A nanobody against an HTH arsR-type domain-containing protein

The starting design is a nanobody that sits across a strand and the adjoining loop of its target, an HTH arsR-type domain-containing protein. All structures and binding effects here are computed and would take experiments to confirm.

Target sequence: MNEILEQTLAALADPNRRRVIELLCDQPYTAGELAREIGLSPAALSRHLRVLKSIGMIAEVPLYSDARLRAYALRPQPMADLKTWVTNNEERWTRQMETLARRATSGS

Starting nanobody: QVQLVEYGGGSVQAGGYLRLSCVASGSVYSIVEVGWYRQAPGKERELVASIVSPRRIYYADSVKGRFTISRDNAKNTVYLQMNSLKPEDTAVYYCAALVLRPEPVDYWGQGTQVTVSS

Predicted structure:
Amino acid sequence: MNEILEQTLAALADPNRRRVIELLCDQPYTAGELAREIGLSPAALSRHLRVLKSIGMIAEVPLYSDARLRAYALRPQPMADLKTWVTNNEERWTRQMETLARRATSGS
Amino acid sequence: QVQLVEYGGGSVQAGGYLRLSCVASGSVYSIVEVGWYRQAPGKERELVASIVSPRRIYYADSVKGRFTISRDNAKNTVYLQMNSLKPEDTAVYYCAALVLRPEPVDYWGQGTQVTVSS
């Protein structure tokens, strides 16, 4: 049930993988473009891309213009799952703080 | 889901110009590439131009220098400016989007007719 969430959090613990995700939020990129933007060797980047791809956070897709060229893009579900978890817990916490604040002012 | 609608087709004399629009709605954040294809009667559909980002644009040799593809992210619209039109450009023009869901899937518009008279 939360296996995807756990893998997403583990992947995002690495600053290079976070940077990859941040770049892909803006647009798709090839591996060469990502290596240049982040300042990693091709080999170091390849390891990070393999991790992100294996857990379903990114996908590589062939382009219309050249099917041999691969662009990486974000897959929407793992980020949506993370957003939901954060939002649900923040809402729960906010409701509890509002309840405590009402009790403090009204003596309840 | 992504829905694509083409606008801007019509008839024009050779040497004229038209601008096509492809308006996208739905899950537009998952679009990887938008392409313009065309199909003349009795011919195979061919890629005319495509855009991934401002720095990654493709043009077919037959239209290079005459057609310009561009994107307005605020309007979720991709344009094809077609200048110096020739009778050979007569075709139905289709917008296509390559989308991740979670595997790559193509979405296609219904097409818009472009007719260039000599």

Numbering runs sequentially along each chain, without an antibody scheme. The target's loop residue Tyr64 lies among the binder's framework residues Tyr37 and Leu47, Glu33 of CDR1, and Ala96, Leu98 and Asp106 of CDR3. It hydrogen-bonds to Asp106 and to the backbone of Ala97 and Leu98, while its own backbone bonds to the binder's Glu33.

On one side, the binder's Val32 and Val52 cover the target's Pro28, and Arg56 forms a salt bridge with the target's Glu33. On the other, the binder's Leu100 rests on the strand residues Ala59 and Ala73, and the CDR3 tip reaches the target's Arg75.

Trial 1 combines P54L and L100K, and is predicted to weaken binding sharply. Pro54 in CDR2 only grazes the target's Gln27, whereas Leu100 covers two alanines. The variant has no reliable pose, so its contacts cannot be read. Lysine would bring charge to a nonpolar patch, and losing proline may loosen CDR2; either could be responsible.

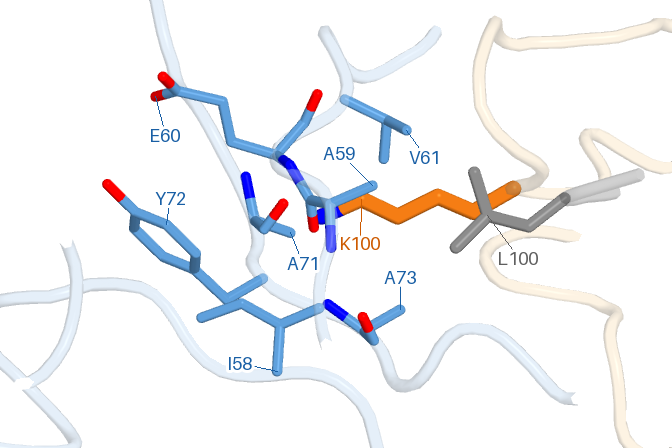
L100K laid onto the earlier pose near target Ala59, Val61 and Ala73, with the old side chain gray, the new one orange and target residues blue. Here and below, any dashes link polar atoms that lie close in one sampled model; the discussion ignores those that don't recur across predictions.

Trial 2, S50T with L98F, is predicted to be strongly deleterious. Ser50 in CDR2 lightly brushes the target's Ser65, while Leu98 lies against Val61 and Tyr64. No dependable complex emerges. A rigid phenyl ring may fit poorly beside Tyr64, though threonine's extra methyl could also contribute. The starting design stays.

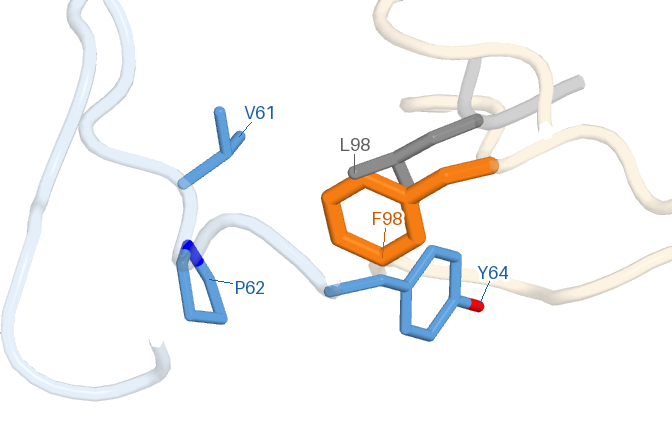
L98F beside target Val61, Pro62 and Tyr64.

Trial 3 makes S50R alone, and predicted binding falls steeply, with the binder's placement left uncertain. Serine contributes little direct contact, so I suspect the issue is space: there may be little room next to the target's Ser65 for a long, charged side chain, or perhaps even for threonine.

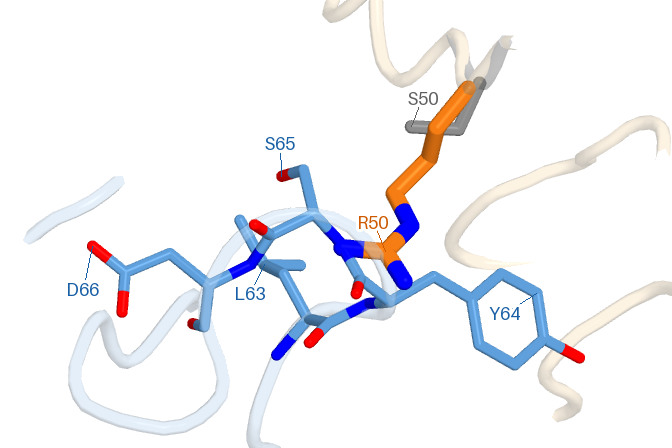
S50R laid onto the earlier pose near target Leu63, Tyr64, Ser65 and Asp66.

In trial 4, R101M and P102R at the CDR3 tip are predicted to be beneficial. Arg101 had no persistent contact, but Met101 lies against the target's Pro76 and makes a backbone hydrogen bond to Arg75. Arg102 keeps the backbone bond that proline made to Arg75, although it brings like charges close together, and the binder's Leu98 loses contact with Val61. Methionine's flexible, nonpolar chain suits a proline ring and plausibly outweighs these costs, but the changes are not tested separately. Both are carried forward.

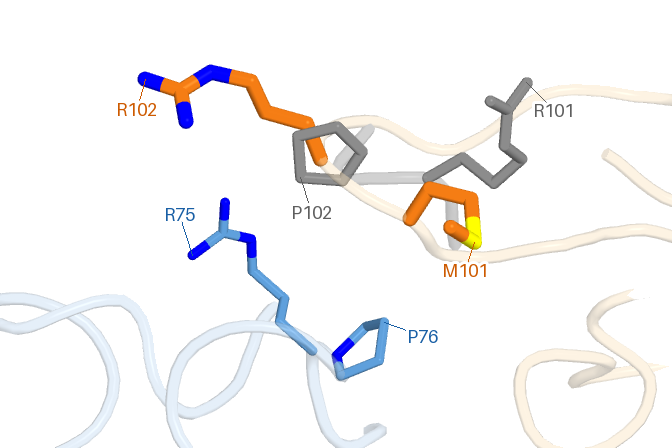
R101M and P102R beside target Arg75 and Pro76.

Trial 5 pairs G35D with L98I, a combination predicted to be far weaker than the best design so far. The binder's Gly35 just reaches the target's Tyr64, which Leu98 both touches and hydrogen-bonds through its backbone. Without a trustworthy pose, I can only infer that aspartate adds charge in a confined spot, or that isoleucine's branch near the backbone disturbs the fit.

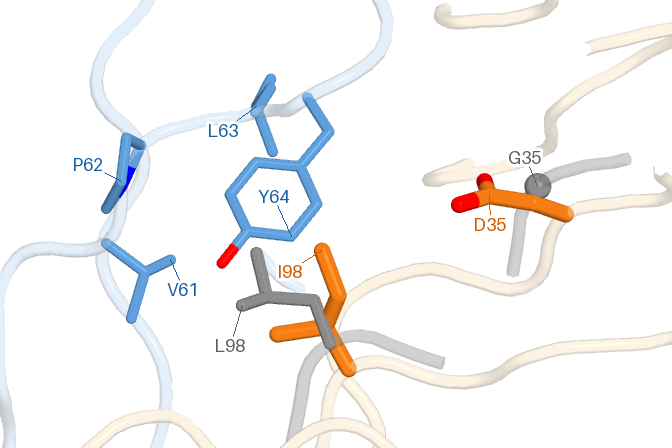
G35D and L98I near target Val61, Pro62, Leu63 and Tyr64.

R56Q, in trial 6, is predicted to weaken binding. Neutral glutamine gives up the salt bridge to the target's Glu33 and rests against Thr30. The binder's Ser53 and Arg55 pick up contacts with that glutamate, and Leu47 gains one with Ser65. However, Ser53 leaves the target's Gln27, Leu100 leaves Arg75 and Met101 leaves Pro76. The arginine may therefore help seat the whole binder, and it is retained.

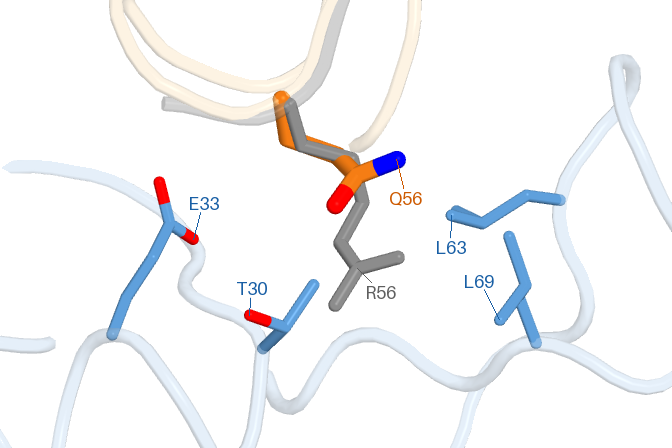
R56Q near target Thr30, Glu33 and Leu63, with the old binder laid onto the new pose.

Trial 7 introduces V32W and E33M in CDR1, with a strongly deleterious predicted effect. Val32 fits against the target's Pro28 and Val61, and the binder's Glu33 lies along Leu63 and Tyr64, bonding to the latter's backbone. The variant finds no convincing placement. Tryptophan may be too bulky, and methionine cannot replace a carboxylate as a hydrogen-bond partner.

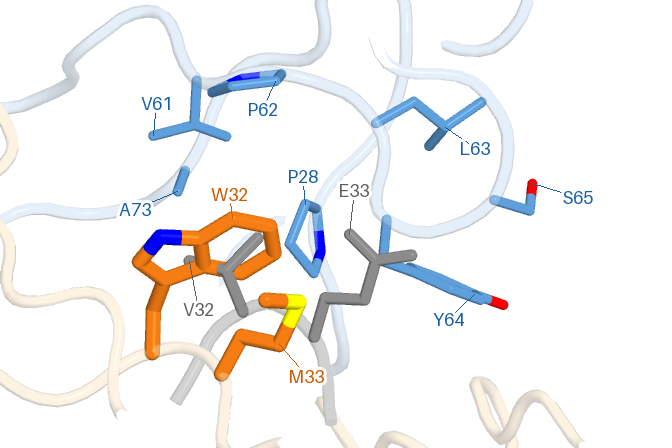
V32W and E33M near target Pro28, Val61, Leu63 and Tyr64.

For trial 8, L100E with D106N, the prediction is much weaker binding. In the best design so far, Leu100 touches the target's Ala59, Val61, Ala73 and Arg75, and Asp106 hydrogen-bonds to Tyr64. No new contacts can be assigned. Glutamate might seem to suit Arg75, but the rest of that patch is nonpolar and would make shedding water costly. Asparagine could also weaken the bond to the tyrosine.

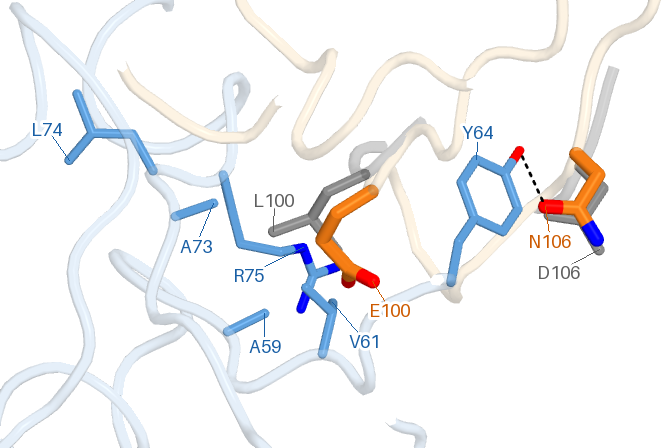
L100E and D106N near target Ala59, Val61, Tyr64, Ala73 and Arg75.

Trial 9 brings L98F together with L100P and is predicted to weaken binding severely, leaving the pose unresolved. It replaces both the leucine against the target's Tyr64 and the one on the strand patch. Proline has less reach, lacks an amide hydrogen and restricts the backbone, so it could distort CDR3, while phenylalanine may again fit poorly.

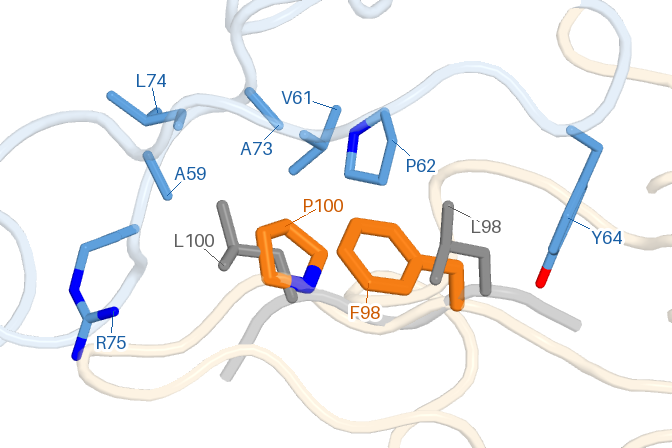
L98F and L100P near target Val61, Tyr64, Ala73 and Arg75.

Trial 10, V32I and V52I, is predicted to strengthen binding. Ile32 stays on the target's Pro28 but lets go of Val61, and Ile52 keeps valine's contacts with Pro28 and Leu63. The binder's Arg56 gains a hydrogen bond to the Pro28 backbone and Leu98 now reaches Leu63, while Ser53 slips off Gln27. One extra carbon at each position probably fills this nonpolar area better while preserving the branched shape. The credit belongs to the pair, which joins the best design so far.

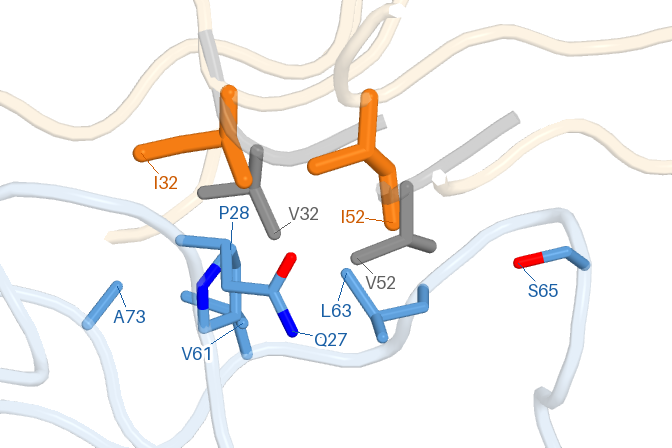
V32I and V52I around target Pro28, Val61 and Leu63.

With Y58L and A97T, trial 11 is predicted to be highly deleterious. The binder's Tyr58 lies against the target's Ser65, and Ala97 supplies a backbone hydrogen bond to Tyr64. The modelled complex is too uncertain to show what replaces them. Leucine removes a broad, flat surface, and threonine's branch might displace the backbone that holds Tyr64.

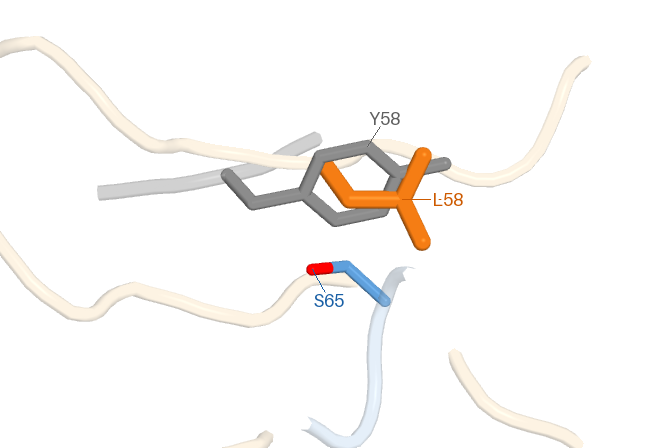
Y58L beside target Ser65.

Trial 12 makes G35P and P104I, and a large loss of binding is predicted. Gly35 sits at the edge of the target's Tyr64, while Pro104 in CDR3 contacts Val61 and Pro62. The variant has no well-defined pose. Proline at 35 could disrupt the binder's own strand, and removing it at 104 could relax a useful bend.

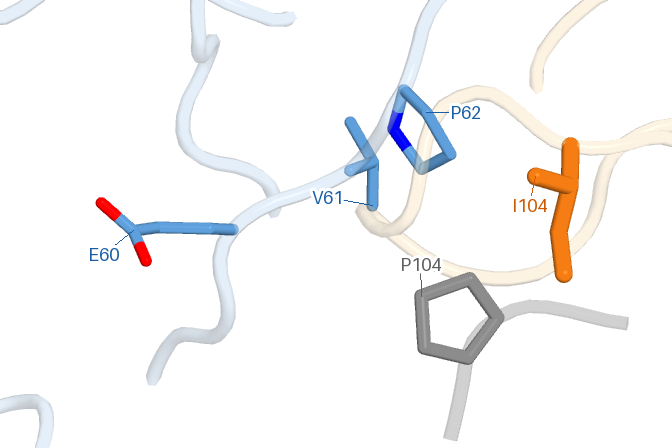
P104I laid onto the earlier pose near target Glu60, Val61 and Pro62.

In trial 13, G35R and R56F are predicted to weaken binding greatly, and no credible arrangement results. Phenylalanine cannot donate the hydrogen bond that Arg56 now makes to the target's Pro28 backbone. Arginine at 35 would probably crowd Tyr64, where glycine only just made contact. All three replacements of Gly35 fit a shortage of room, but each comes with a second change.

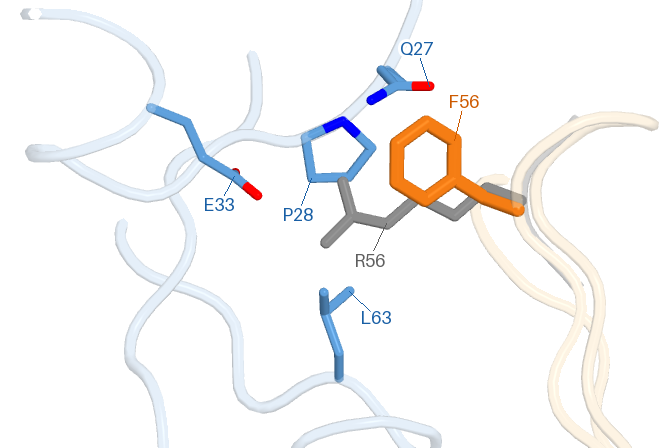
R56F laid onto the earlier pose near target Gln27, Pro28, Glu33 and Leu63.

Trial 14 is S53T alone, which is predicted to be beneficial. Serine in this CDR2 position skims the target's Gln27, and threonine skims both Asp26 and Gln27. Such light contacts hardly explain the gain; the added methyl may steady the loop while the hydroxyl remains compatible with a polar edge. Thr53 is kept.

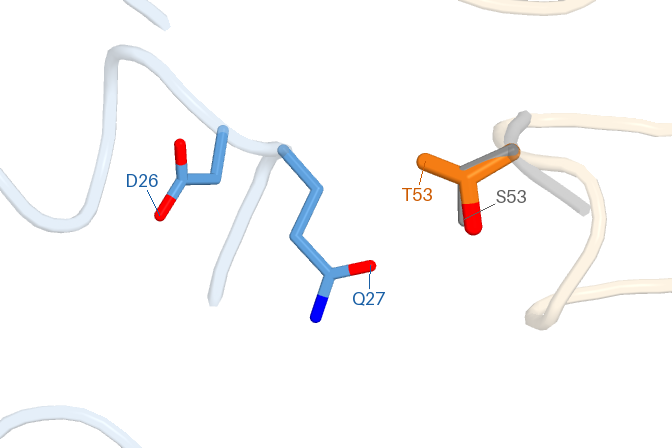
S53T beside target Asp26 and Gln27.

V28T, in trial 15, is predicted to be neutral. Neither side chain at this CDR1 position makes lasting contact with the target, which probably explains why a similarly sized polar replacement is tolerated. The binder's Pro104 loses its contact with Val61, with no evident cost. Valine stays.

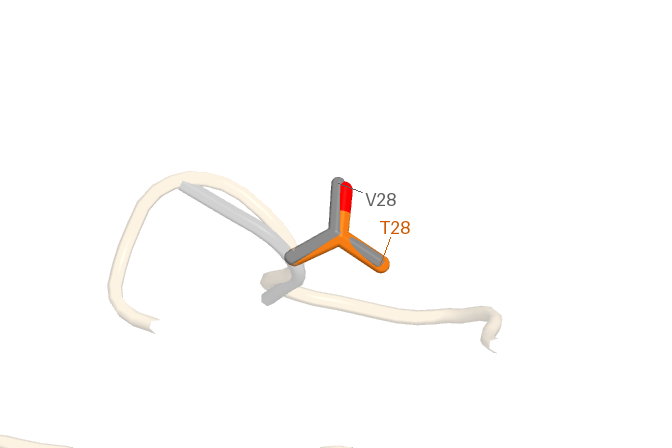
V28T, with no target residue close enough to be drawn.

Trial 16, L100Y, is predicted to be strongly deleterious and yields no reliable pose. Because the change stands alone, it shows the sensitivity of this position directly. Leucine's compact, nonpolar branch appears to match the target's Ala59, Val61, Ala73 and Arg75 in a way that a long aromatic ring does not, consistent with the variants carrying lysine, glutamate or proline here.

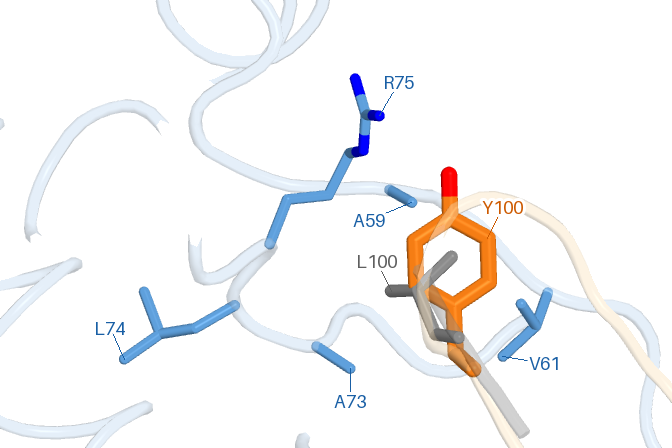
L100Y near target Ala59, Val61, Ala73 and Arg75.

The best design overall comes from trial 14 and carries V32I, V52I, S53T, R101M and P102R. It is predicted to bind much better than the start, with moderate confidence in the modelled interface.

Final nanobody: QVQLVEYGGGSVQAGGYLRLSCVASGSVYSIIEVGWYRQAPGKERELVASIITPRRIYYADSVKGRFTISRDNAKNTVYLQMNSLKPEDTAVYYCAALVLMREPVDYWGQGTQVTVSS

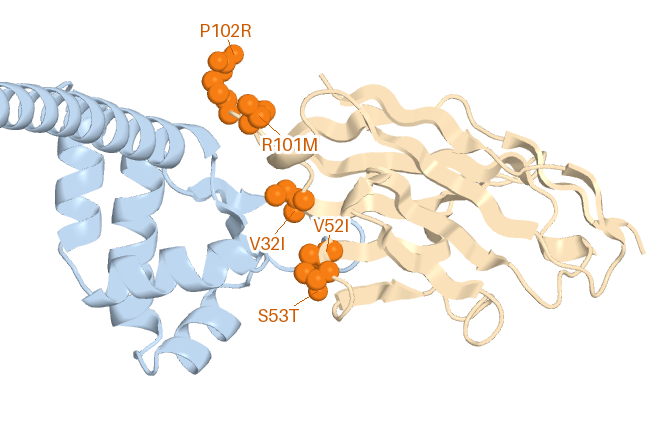
The final complex, with the target pale blue, the binder pale orange and side chains that differ from the start as orange spheres.

The predictions favor a binder that encloses the target's Tyr64, using Tyr37, Leu47, Ala96 and Leu98 for nonpolar contact, and Glu33, Asp106 and the backbone at 97 and 98 for hydrogen bonds. Around this center, they favor medium-sized aliphatic side chains: isoleucines at 32 and 52 over the target's Pro28 and Leu63, Leu100 on the strand patch, and Met101 against Pro76, alongside Arg102 with its backbone bond to Arg75. At the polar edge they prefer the binder's Arg56, which reaches the target's Pro28 backbone, and Thr53.

The clearest things to avoid are an aromatic ring at binder position 100, a long charged residue at 50, and loss of the arginine at 56. Paired changes also caution against charge or proline at 100, tryptophan at 32, and replacing Glu33, Gly35, Tyr58, Ala97, Leu98, Pro104 or Asp106, although their individual effects remain unresolved.